The target was the ChsH2 rubredoxin-like zinc ribbon domain-containing protein from bacteria.

Target sequence: MSRTRAPVVARWFAGEGEEFRLLGTRCRACASVFFPREDVQCRNPGCQGDDLEEVPLSRRGRVWSYTDSRYRPPSPYVTDPELPWEPHTLIAVELEAERMVVLGQAVPGVAVAELAVGMEVEVVPGVLHEDAETVWTTWQWRPTGVTG

Starting binder sequence: QELNLVLNEDYTLKANFEDEDENKAELTVEIKDKDDDDEKYYFVIRAKKKDGGYSVEIEYLDDENKEEILELLTKKEISFLEQAFRIFLYYYQ

Here is the predicted structure of the unmutated complex.
Amino acid sequence: MSRTRAPVVARWFAGEGEEFRLLGTRCRACASVFFPREDVQCRNPGCQGDDLEEVPLSRRGRVWSYTDSRYRPPSPYVTDPELPWEPHTLIAVELEAERMVVLGQAVPGVAVAELAVGMEVEVVPGVLHEDAETVWTTWQWRPTGVTG
Amino acid sequence: QELNLVLNEDYTLKANFEDEDENKAELTVEIKDKDDDDEKYYFVIRAKKKDGGYSVEIEYLDDENKEEILELLTKKEISFLEQAFRIFLYYYQ
Repeated sequence: MSRTRAPVVARWFAGEGEEFRLLGTRCRACASVFFPREDVQCRNPGCQGDDLEEVPLSRRGRVWSYTDSRYRPPSPYVTDPELPWEPHTLIAVELEAERMVVLGQAVPGVAVAELAVGMEVEVVPGVLHEDAETVWTTWQWRPTGVTG
Repeated sequence: QELNLVLNEDYTLKANFEDEDENKAELTVEIKDKDDDDEKYYFVIRAKKKDGGYSVEIEYLDDENKEEILELLTKKEISFLEQAFRIFLYYYQ
């Protein structure tokens, strides 16, 4: 029986299939783009704008850096550590249009040895963690298989 | 809660996230020369919970340390560290 599915964070990503995107924030005063989202005030220190709009970020990017260390989500609701969860390789992905680098997990099964700087990846929905009642969804980066 | 990255051809970066309580967290950053274990630089990014979000601030050991860090890291790299820290804050909070 499937548990309820819920995003680990609200409104940081949306969509299905090829329409899945991270959702960032653009400040209309200085045109800076941020991720994670900002709802109150522009994060640019030289700007005090508060006219913020949600914008979808590029689906594809290139590996900027990667790590052998694994990010493990907290288990705030889990009292049984035996529930299935496995660490994922973390990668930092450069989005050229937004001029930013976004951290995220690689999809399961991608080993550090398979990663290279400049490798093209695309963002897809994935599972960060499960507890007794909920499957917590997140974004993940999937190699596109395109040699550059 | 450790992140290790190849920063560029000369340096690697190790960042360690710690959540002290619901209102405060820190990211301890170590920048290390790839070929010289004795060449290391440290600083901390701290967050305090405020209305509607977090106030995030970089804490340097002193003015000399600050100048060294700003020579080692580009604006993009600093921005990435802040972004990664904010991601960790949500996943741990």

All structures, and all verdicts on whether an edit strengthened, weakened or maintained binding, came from computation rather than measurement.

## Mutant 1: F88L

Phe88, in the binder's second helix, rested against target Tyr71 and Leu103. The mutant performed on a par with the starting design in silico, and the baseline was unchanged. Leu88 only grazed Tyr71, while binder Ile87 picked up target Phe35 and Leu103, and binder Leu3 and Leu5 lost some packing. These shifts may have roughly cancelled.

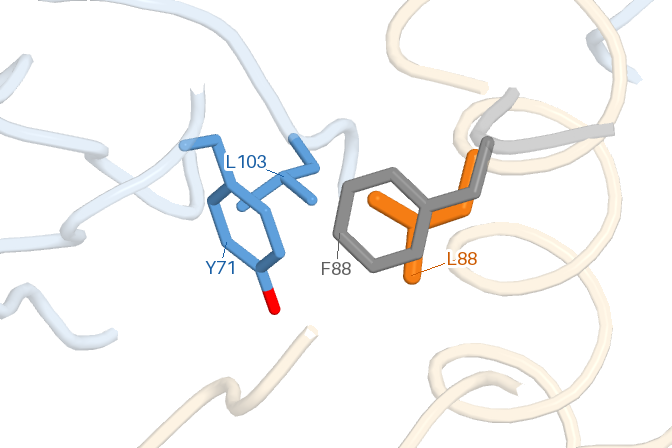
F88L is shown with target Tyr71 and Leu103, with the old side chain in gray, the new one in orange and target residues in blue. Dashes in these pictures mark polar contacts in a single prediction; the text follows the consensus of the predictions, so the two can differ.

## Mutant 2: D19M

Asp19, on the binder's second strand, had no persistent contact with the target. Its replacement outperformed the baseline in silico and was carried forward. Met19 made no lasting contact either, but binder Ile87 gained target Leu103, and binder Tyr91 traded its hydrogen bond to target Thr138 for one to the Val9 backbone. Any benefit was probably indirect, perhaps because methionine suits a strand better than aspartate does.

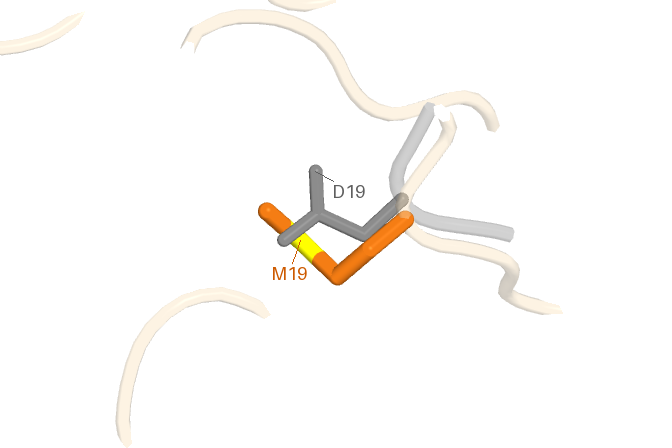
D19M is shown, with no target residue near enough to be drawn.

## Mutant 3: K75W

Lys75, in the binder's second helix, did not consistently touch the target. In silico, the mutant underperformed, and it was set aside. Trp75 lay against target Arg43 and Pro45, and binder Glu82 formed a salt bridge with Arg43. However, binder Arg86 lost its packing on Arg43, Tyr91 its bond to target Val9, and Tyr92 its contact with target Leu90. In this background, the new contacts may have come at the expense of the helix's far end.

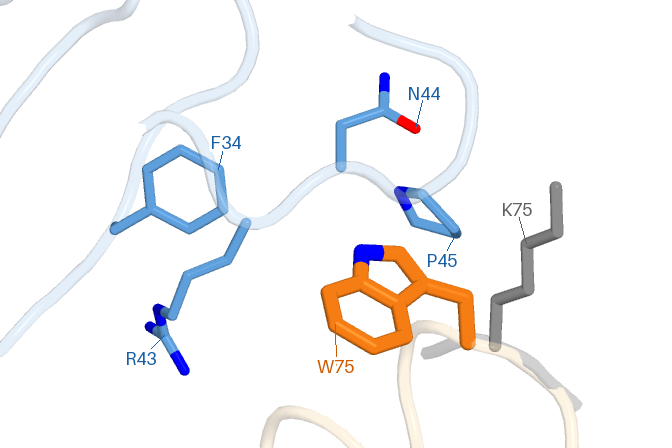
K75W is shown with target Phe34, Arg43, Asn44 and Pro45.

## Mutant 4: Y92E

Binder Tyr92, just past the second helix, contacted target Leu90, Gly104, Gln105 and Leu128 and hydrogen-bonded to the Gln105 backbone. The baseline outperformed this mutant in silico and was retained. Glu92 merely brushed target Pro74, and neighboring binder Tyr91 lost its bond to target Val9 and its packing on Trp12 and Thr138. A charged carboxylate was probably a poor substitute for an aromatic ring on this largely nonpolar patch.

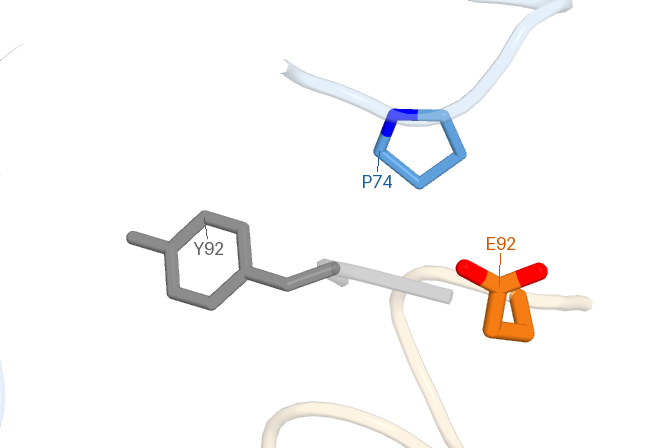
Y92E is shown near target Pro74, with the old binder overlaid on the new pose.

## Mutant 5: S79N and Y91I

Both edits lay in the binder's second helix. Ser79 had no stable target contact, whereas Tyr91 touched target Val8, Val9, Trp12, Leu128, Thr138 and Trp139 and bonded to the Val9 backbone. Together the edits outperformed the baseline in silico, and both were kept.

Asn79 also lacked a stable contact. Ile91 gave up Thr138 and the Val9 bond but retained the hydrophobic partners, and its backbone hydrogen-bonded to target Tyr71. Binder Gln83 gained target Val102, while binder Tyr92 lost Gly104. A compact aliphatic side chain may have suited the nonpolar pocket, although neither edit was tested alone.

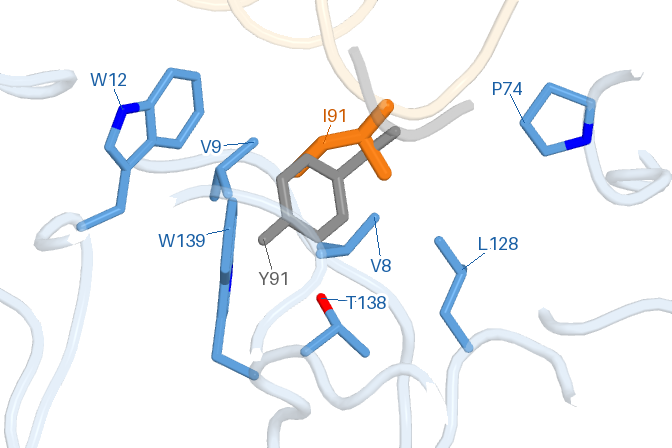
Y91I is shown with target Val8, Val9, Trp12, Pro74, Leu128, Thr138 and Trp139.

## Mutant 6: M19L and D51G

Binder Met19 had no regular target partner, and Asp51, in a binder loop, only skimmed target Val40. This pair underperformed in silico and was dropped. Neither new residue held a target contact, and binder Leu5 lost its packing on target Ser65. The contacts explained little, and either edit could have acted through the binder's own fold.

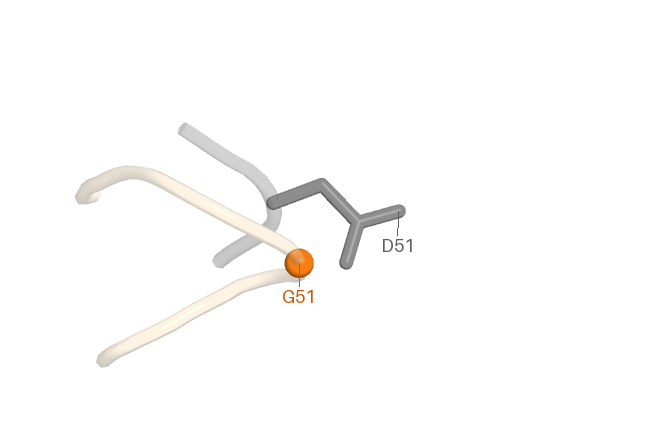
D51G is shown, with no target residue within drawing range.

## Mutant 7: E2N and R86N

Glu2, on the binder's first strand, made a backbone hydrogen bond to target Ser69. Binder Arg86, in the second helix, leaned on target Pro36 and Arg43, close to the latter's positive charge. The result in silico was underperformance, so the baseline stood. Asn2 preserved the backbone bond, Asn86 kept only Pro36, and binder Gln83 also reached Pro36. Removing the like-charge pairing was evidently not enough. Asparagine's modest helix propensity may have mattered, but the two edits could not be separated.

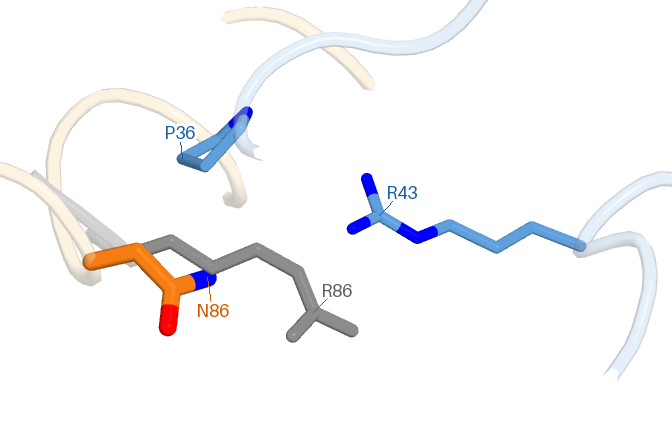
R86N is shown with target Pro36 and Arg43.

## Mutant 8: I87L

Ile87, in the binder's second helix, sat against target Pro36, Leu103 and Trp139. The mutant matched the baseline in silico and was not adopted. Leu87 kept those partners and added target Trp12, suggesting that this hydrophobic site accepted either branching pattern at this size.

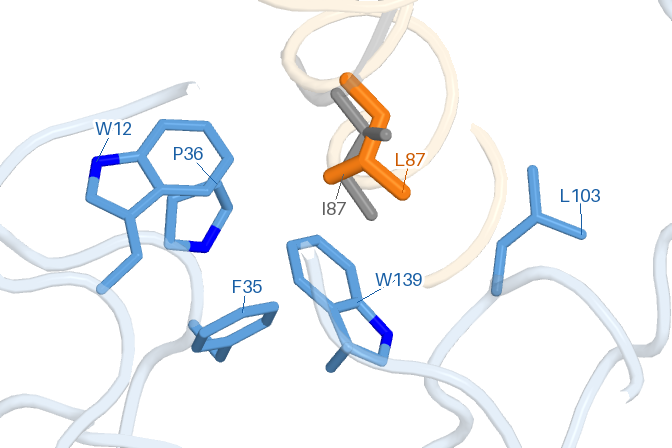
I87L is shown with target Trp12, Phe35, Pro36, Leu103 and Trp139.

## Mutant 9: N4Y and L5Q

On the binder's first strand, Asn4 made a backbone hydrogen bond to target Thr67, and Leu5 covered target Ser65, Tyr66 and Thr67. The double mutant underperformed in silico and was discarded. Tyr4 lost the bond and only lightly touched Tyr66 and Thr67, while Gln5 retained just Ser65. Binder Gln83 gained a bond to the target Phe35 backbone but lost Val102. The pairing between binder and target strands had probably loosened, through either edit or both.

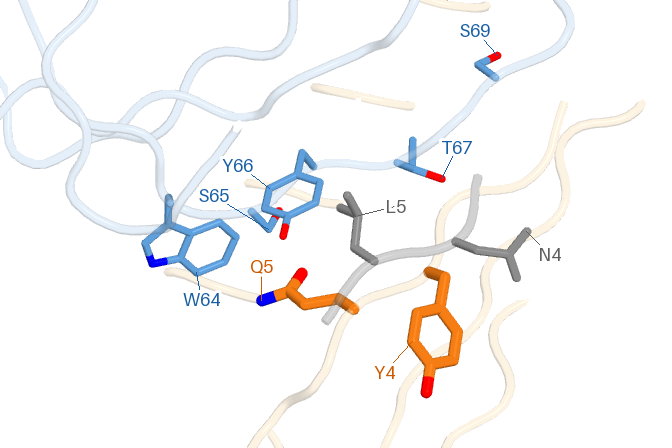
N4Y and L5Q are shown with target Trp64, Ser65, Tyr66, Thr67 and Ser69.

## Mutant 10: Q1M

Gln1, at the start of the binder's first strand, lay against target Tyr71. With methionine there, the design outperformed the baseline in silico and replaced it. Met1 contacted the same tyrosine, and no other contact changed. Its flexible, nonpolar side chain plausibly made a better partner for the aromatic ring than an amide had.

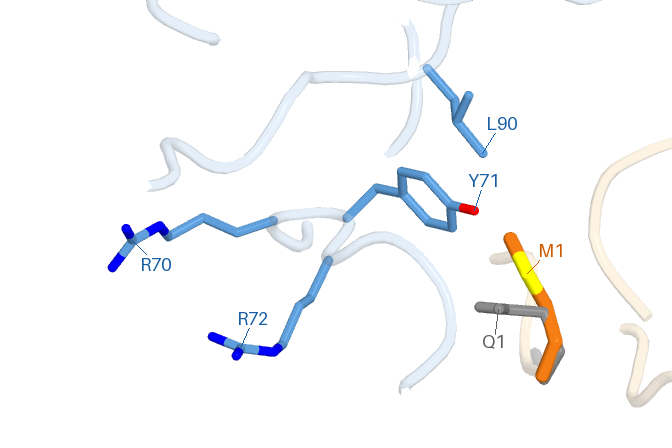
Q1M is shown with target Arg70, Tyr71, Arg72 and Leu90.

## Mutant 11: R86E and I87W

In the binder's second helix, Arg86 touched target Pro36 and the like-charged Arg43, and Ile87 touched target Leu103 and Trp139. The combination underperformed in silico, leaving the baseline in place. Glu86 kept Pro36 and formed a salt bridge with Arg43, and Trp87 added target Leu90, but binder Phe88 lost Leu103. The bulky indole may have crowded its neighbor, though the individual effects remained unresolved.

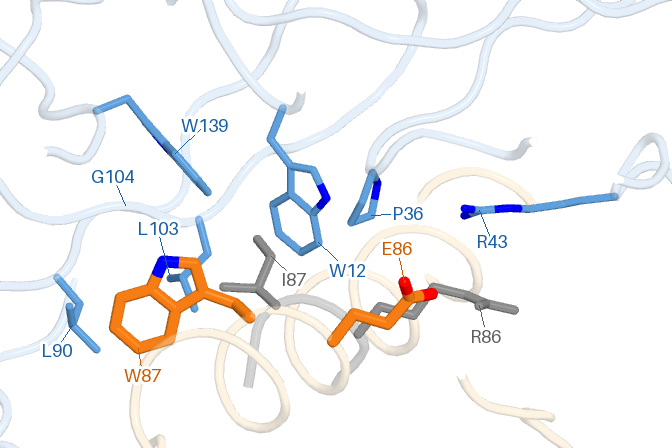
R86E and I87W are shown with target Trp12, Pro36, Arg43, Leu90, Leu103, Gly104 and Trp139.

## Mutant 12: D37P

Asp37 occupied a binder loop and had no sustained target contact. The mutant neither outperformed nor underperformed in silico, and the baseline was kept. Pro37 likewise engaged nothing on the target, and the loop apparently tolerated its rigid ring.

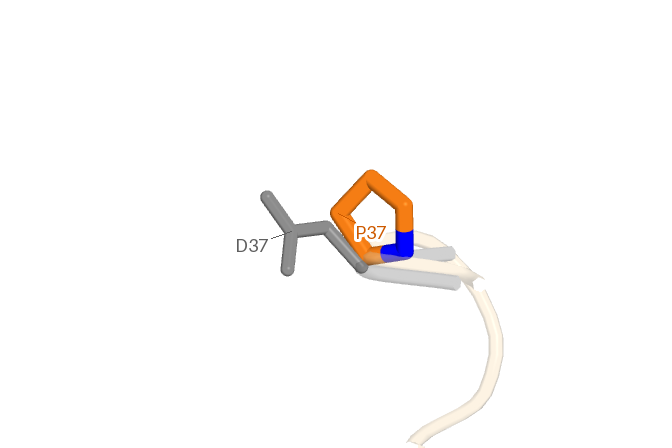
D37P is shown, with no target residue close enough to appear.

## Mutant 13: K75W

This edit recurred on a baseline that had since acquired S79N, Y91I and Q1M, and in which binder Lys75 still lacked a steady target partner. The mutant drew level with the baseline in silico and was not carried forward. Trp75 hydrogen-bonded to target Ser32 and lay against Phe34, Arg43, Asn44 and Pro45. Binder Leu7 reached target Trp64, and binder Asn79 bonded to the target Val33 backbone. The losses seen in mutant 3 did not recur, which may explain the milder outcome, yet the wider footprint brought no predicted gain.

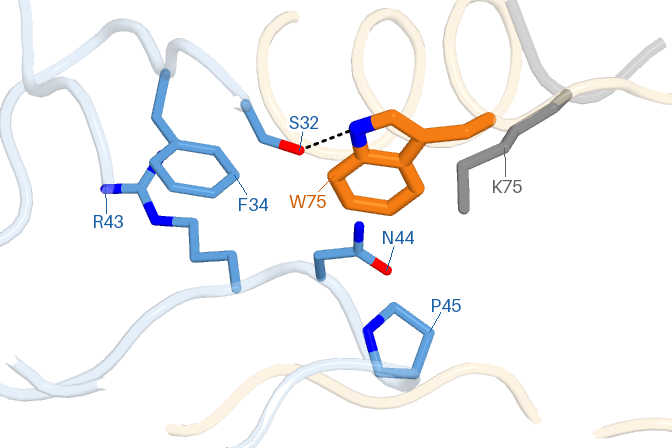
K75W is shown with target Ser32, Phe34, Arg43, Asn44 and Pro45.

## Mutant 14: L5Y and F88L

Binder Leu5 rested on target Ser65, Tyr66 and Thr67, and binder Phe88 on target Leu103. In silico this mutant underperformed by a wide margin, and it was rejected. Both new residues kept the same partners, and binder Ala84 gained Leu103, so the contacts did not account for the drop. Because F88L alone had been neutral, albeit on an earlier baseline, suspicion fell on Tyr5, whose ring may have been too large beside the target strand.

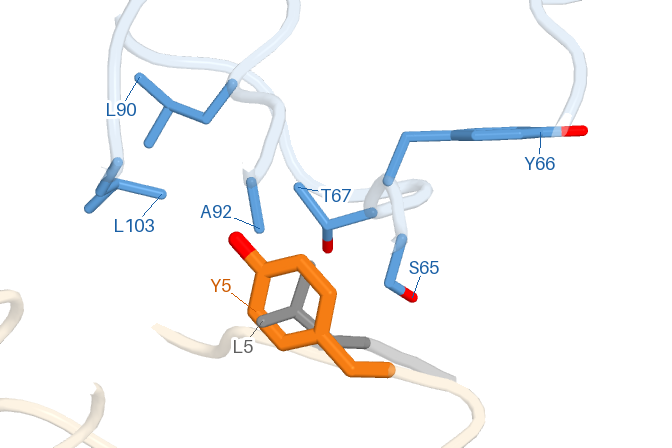
L5Y is shown with target Ser65, Tyr66, Thr67, Leu90, Ala92 and Leu103.

## Mutant 15: R86L

Binder Arg86 again started against target Pro36 and Arg43. Performance in silico was essentially unchanged, and so was the baseline. Leu86 retained only Pro36, while binder Gln83 gained Pro36 and binder Ile91 regained target Leu128. Relief of charge repulsion may have balanced the lost packing on Arg43, or that pairing may have mattered little.

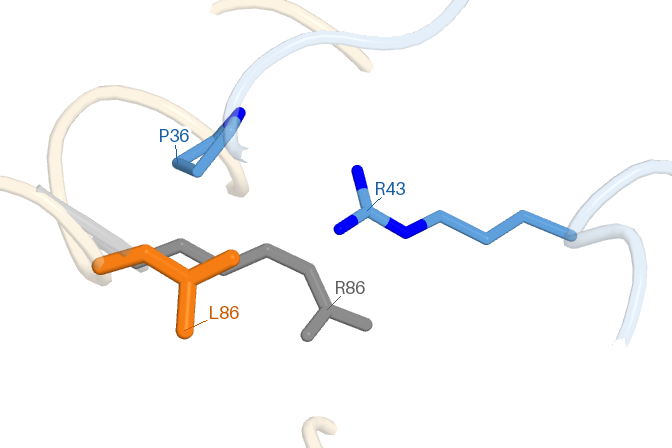
R86L is shown with target Pro36 and Arg43.

## Mutant 16: L5F and E77T

Binder Leu5 contacted target Ser65, Tyr66 and Thr67, and Glu77, in the binder's second helix, lay on target Trp64. The mutant underperformed heavily in silico and was not kept. Phe5 exchanged Ser65 for target Leu103, and Thr77 stayed on Trp64. Binder Leu3 and Ile87 gained target Leu90 and Pro36, respectively, while binder Gln83 lost Val102. As in mutant 14, an aromatic ring at position 5 may have fitted badly, although threonine could also have weakened the helix.

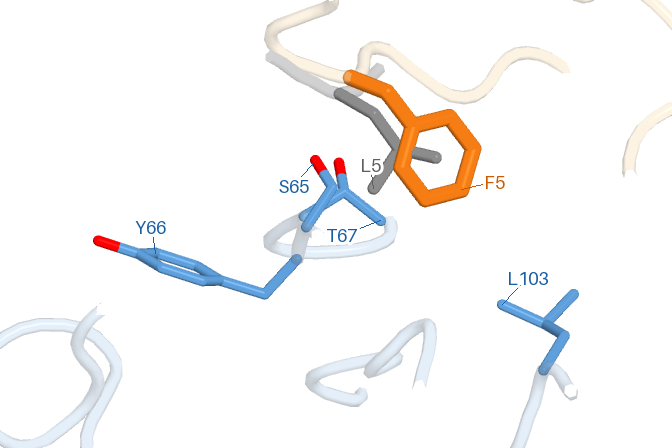
L5F is shown with target Ser65, Tyr66, Thr67 and Leu103.

## Final design and target preferences

The best design was mutant 10, carrying Q1M, D19M, S79N and Y91I. It greatly outperformed the starting design in silico, and its interface was predicted with confidence.

Final binder sequence: MELNLVLNEDYTLKANFEMEDENKAELTVEIKDKDDDDEKYYFVIRAKKKDGGYSVEIEYLDDENKEEILELLTKKEINFLEQAFRIFLYIYQ

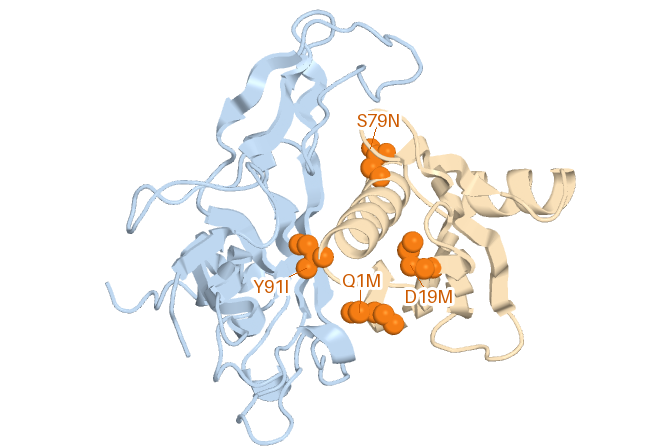
The whole final complex is shown with the target in pale blue, the binder in pale orange and side chains that differ from the start as orange spheres.

The predictions favored a binder strand paired with the target's, through backbone hydrogen bonds from binder Asn4 and Val6 to target Thr67 and Ser65. Methionine was preferred to glutamine at binder position 1, against target Tyr71. Leucine appeared best at position 5: every mutant with glutamine, tyrosine or phenylalanine there underperformed, the aromatic ones severely, though each carried a second edit.

The binder's second helix supplied most of the remaining modelled interface. Lys76 formed a salt bridge with target Glu94, Phe80 covered target Trp64, Ala92, Val101 and Leu103, and Gln83 bonded to the target backbone at Val101 and Leu103; these binder residues were never varied. Further along, the predictions supported hydrophobic side chains facing target Val8, Trp12, Leu103 and Trp139: isoleucine or leucine at 87, phenylalanine or possibly leucine at 88, the unvaried Tyr90, and isoleucine at 91, introduced together with Asn79. Position 86 accepted arginine or leucine, and away from the interface, methionine was favored over aspartate at 19.

The predictions argued against replacing binder Tyr92 with glutamate and, less certainly, against tryptophan at 87. They also gave no reason to add contacts for their own sake, since neither Trp75 nor the mutant with a salt bridge from position 86 to target Arg43 improved computed binding.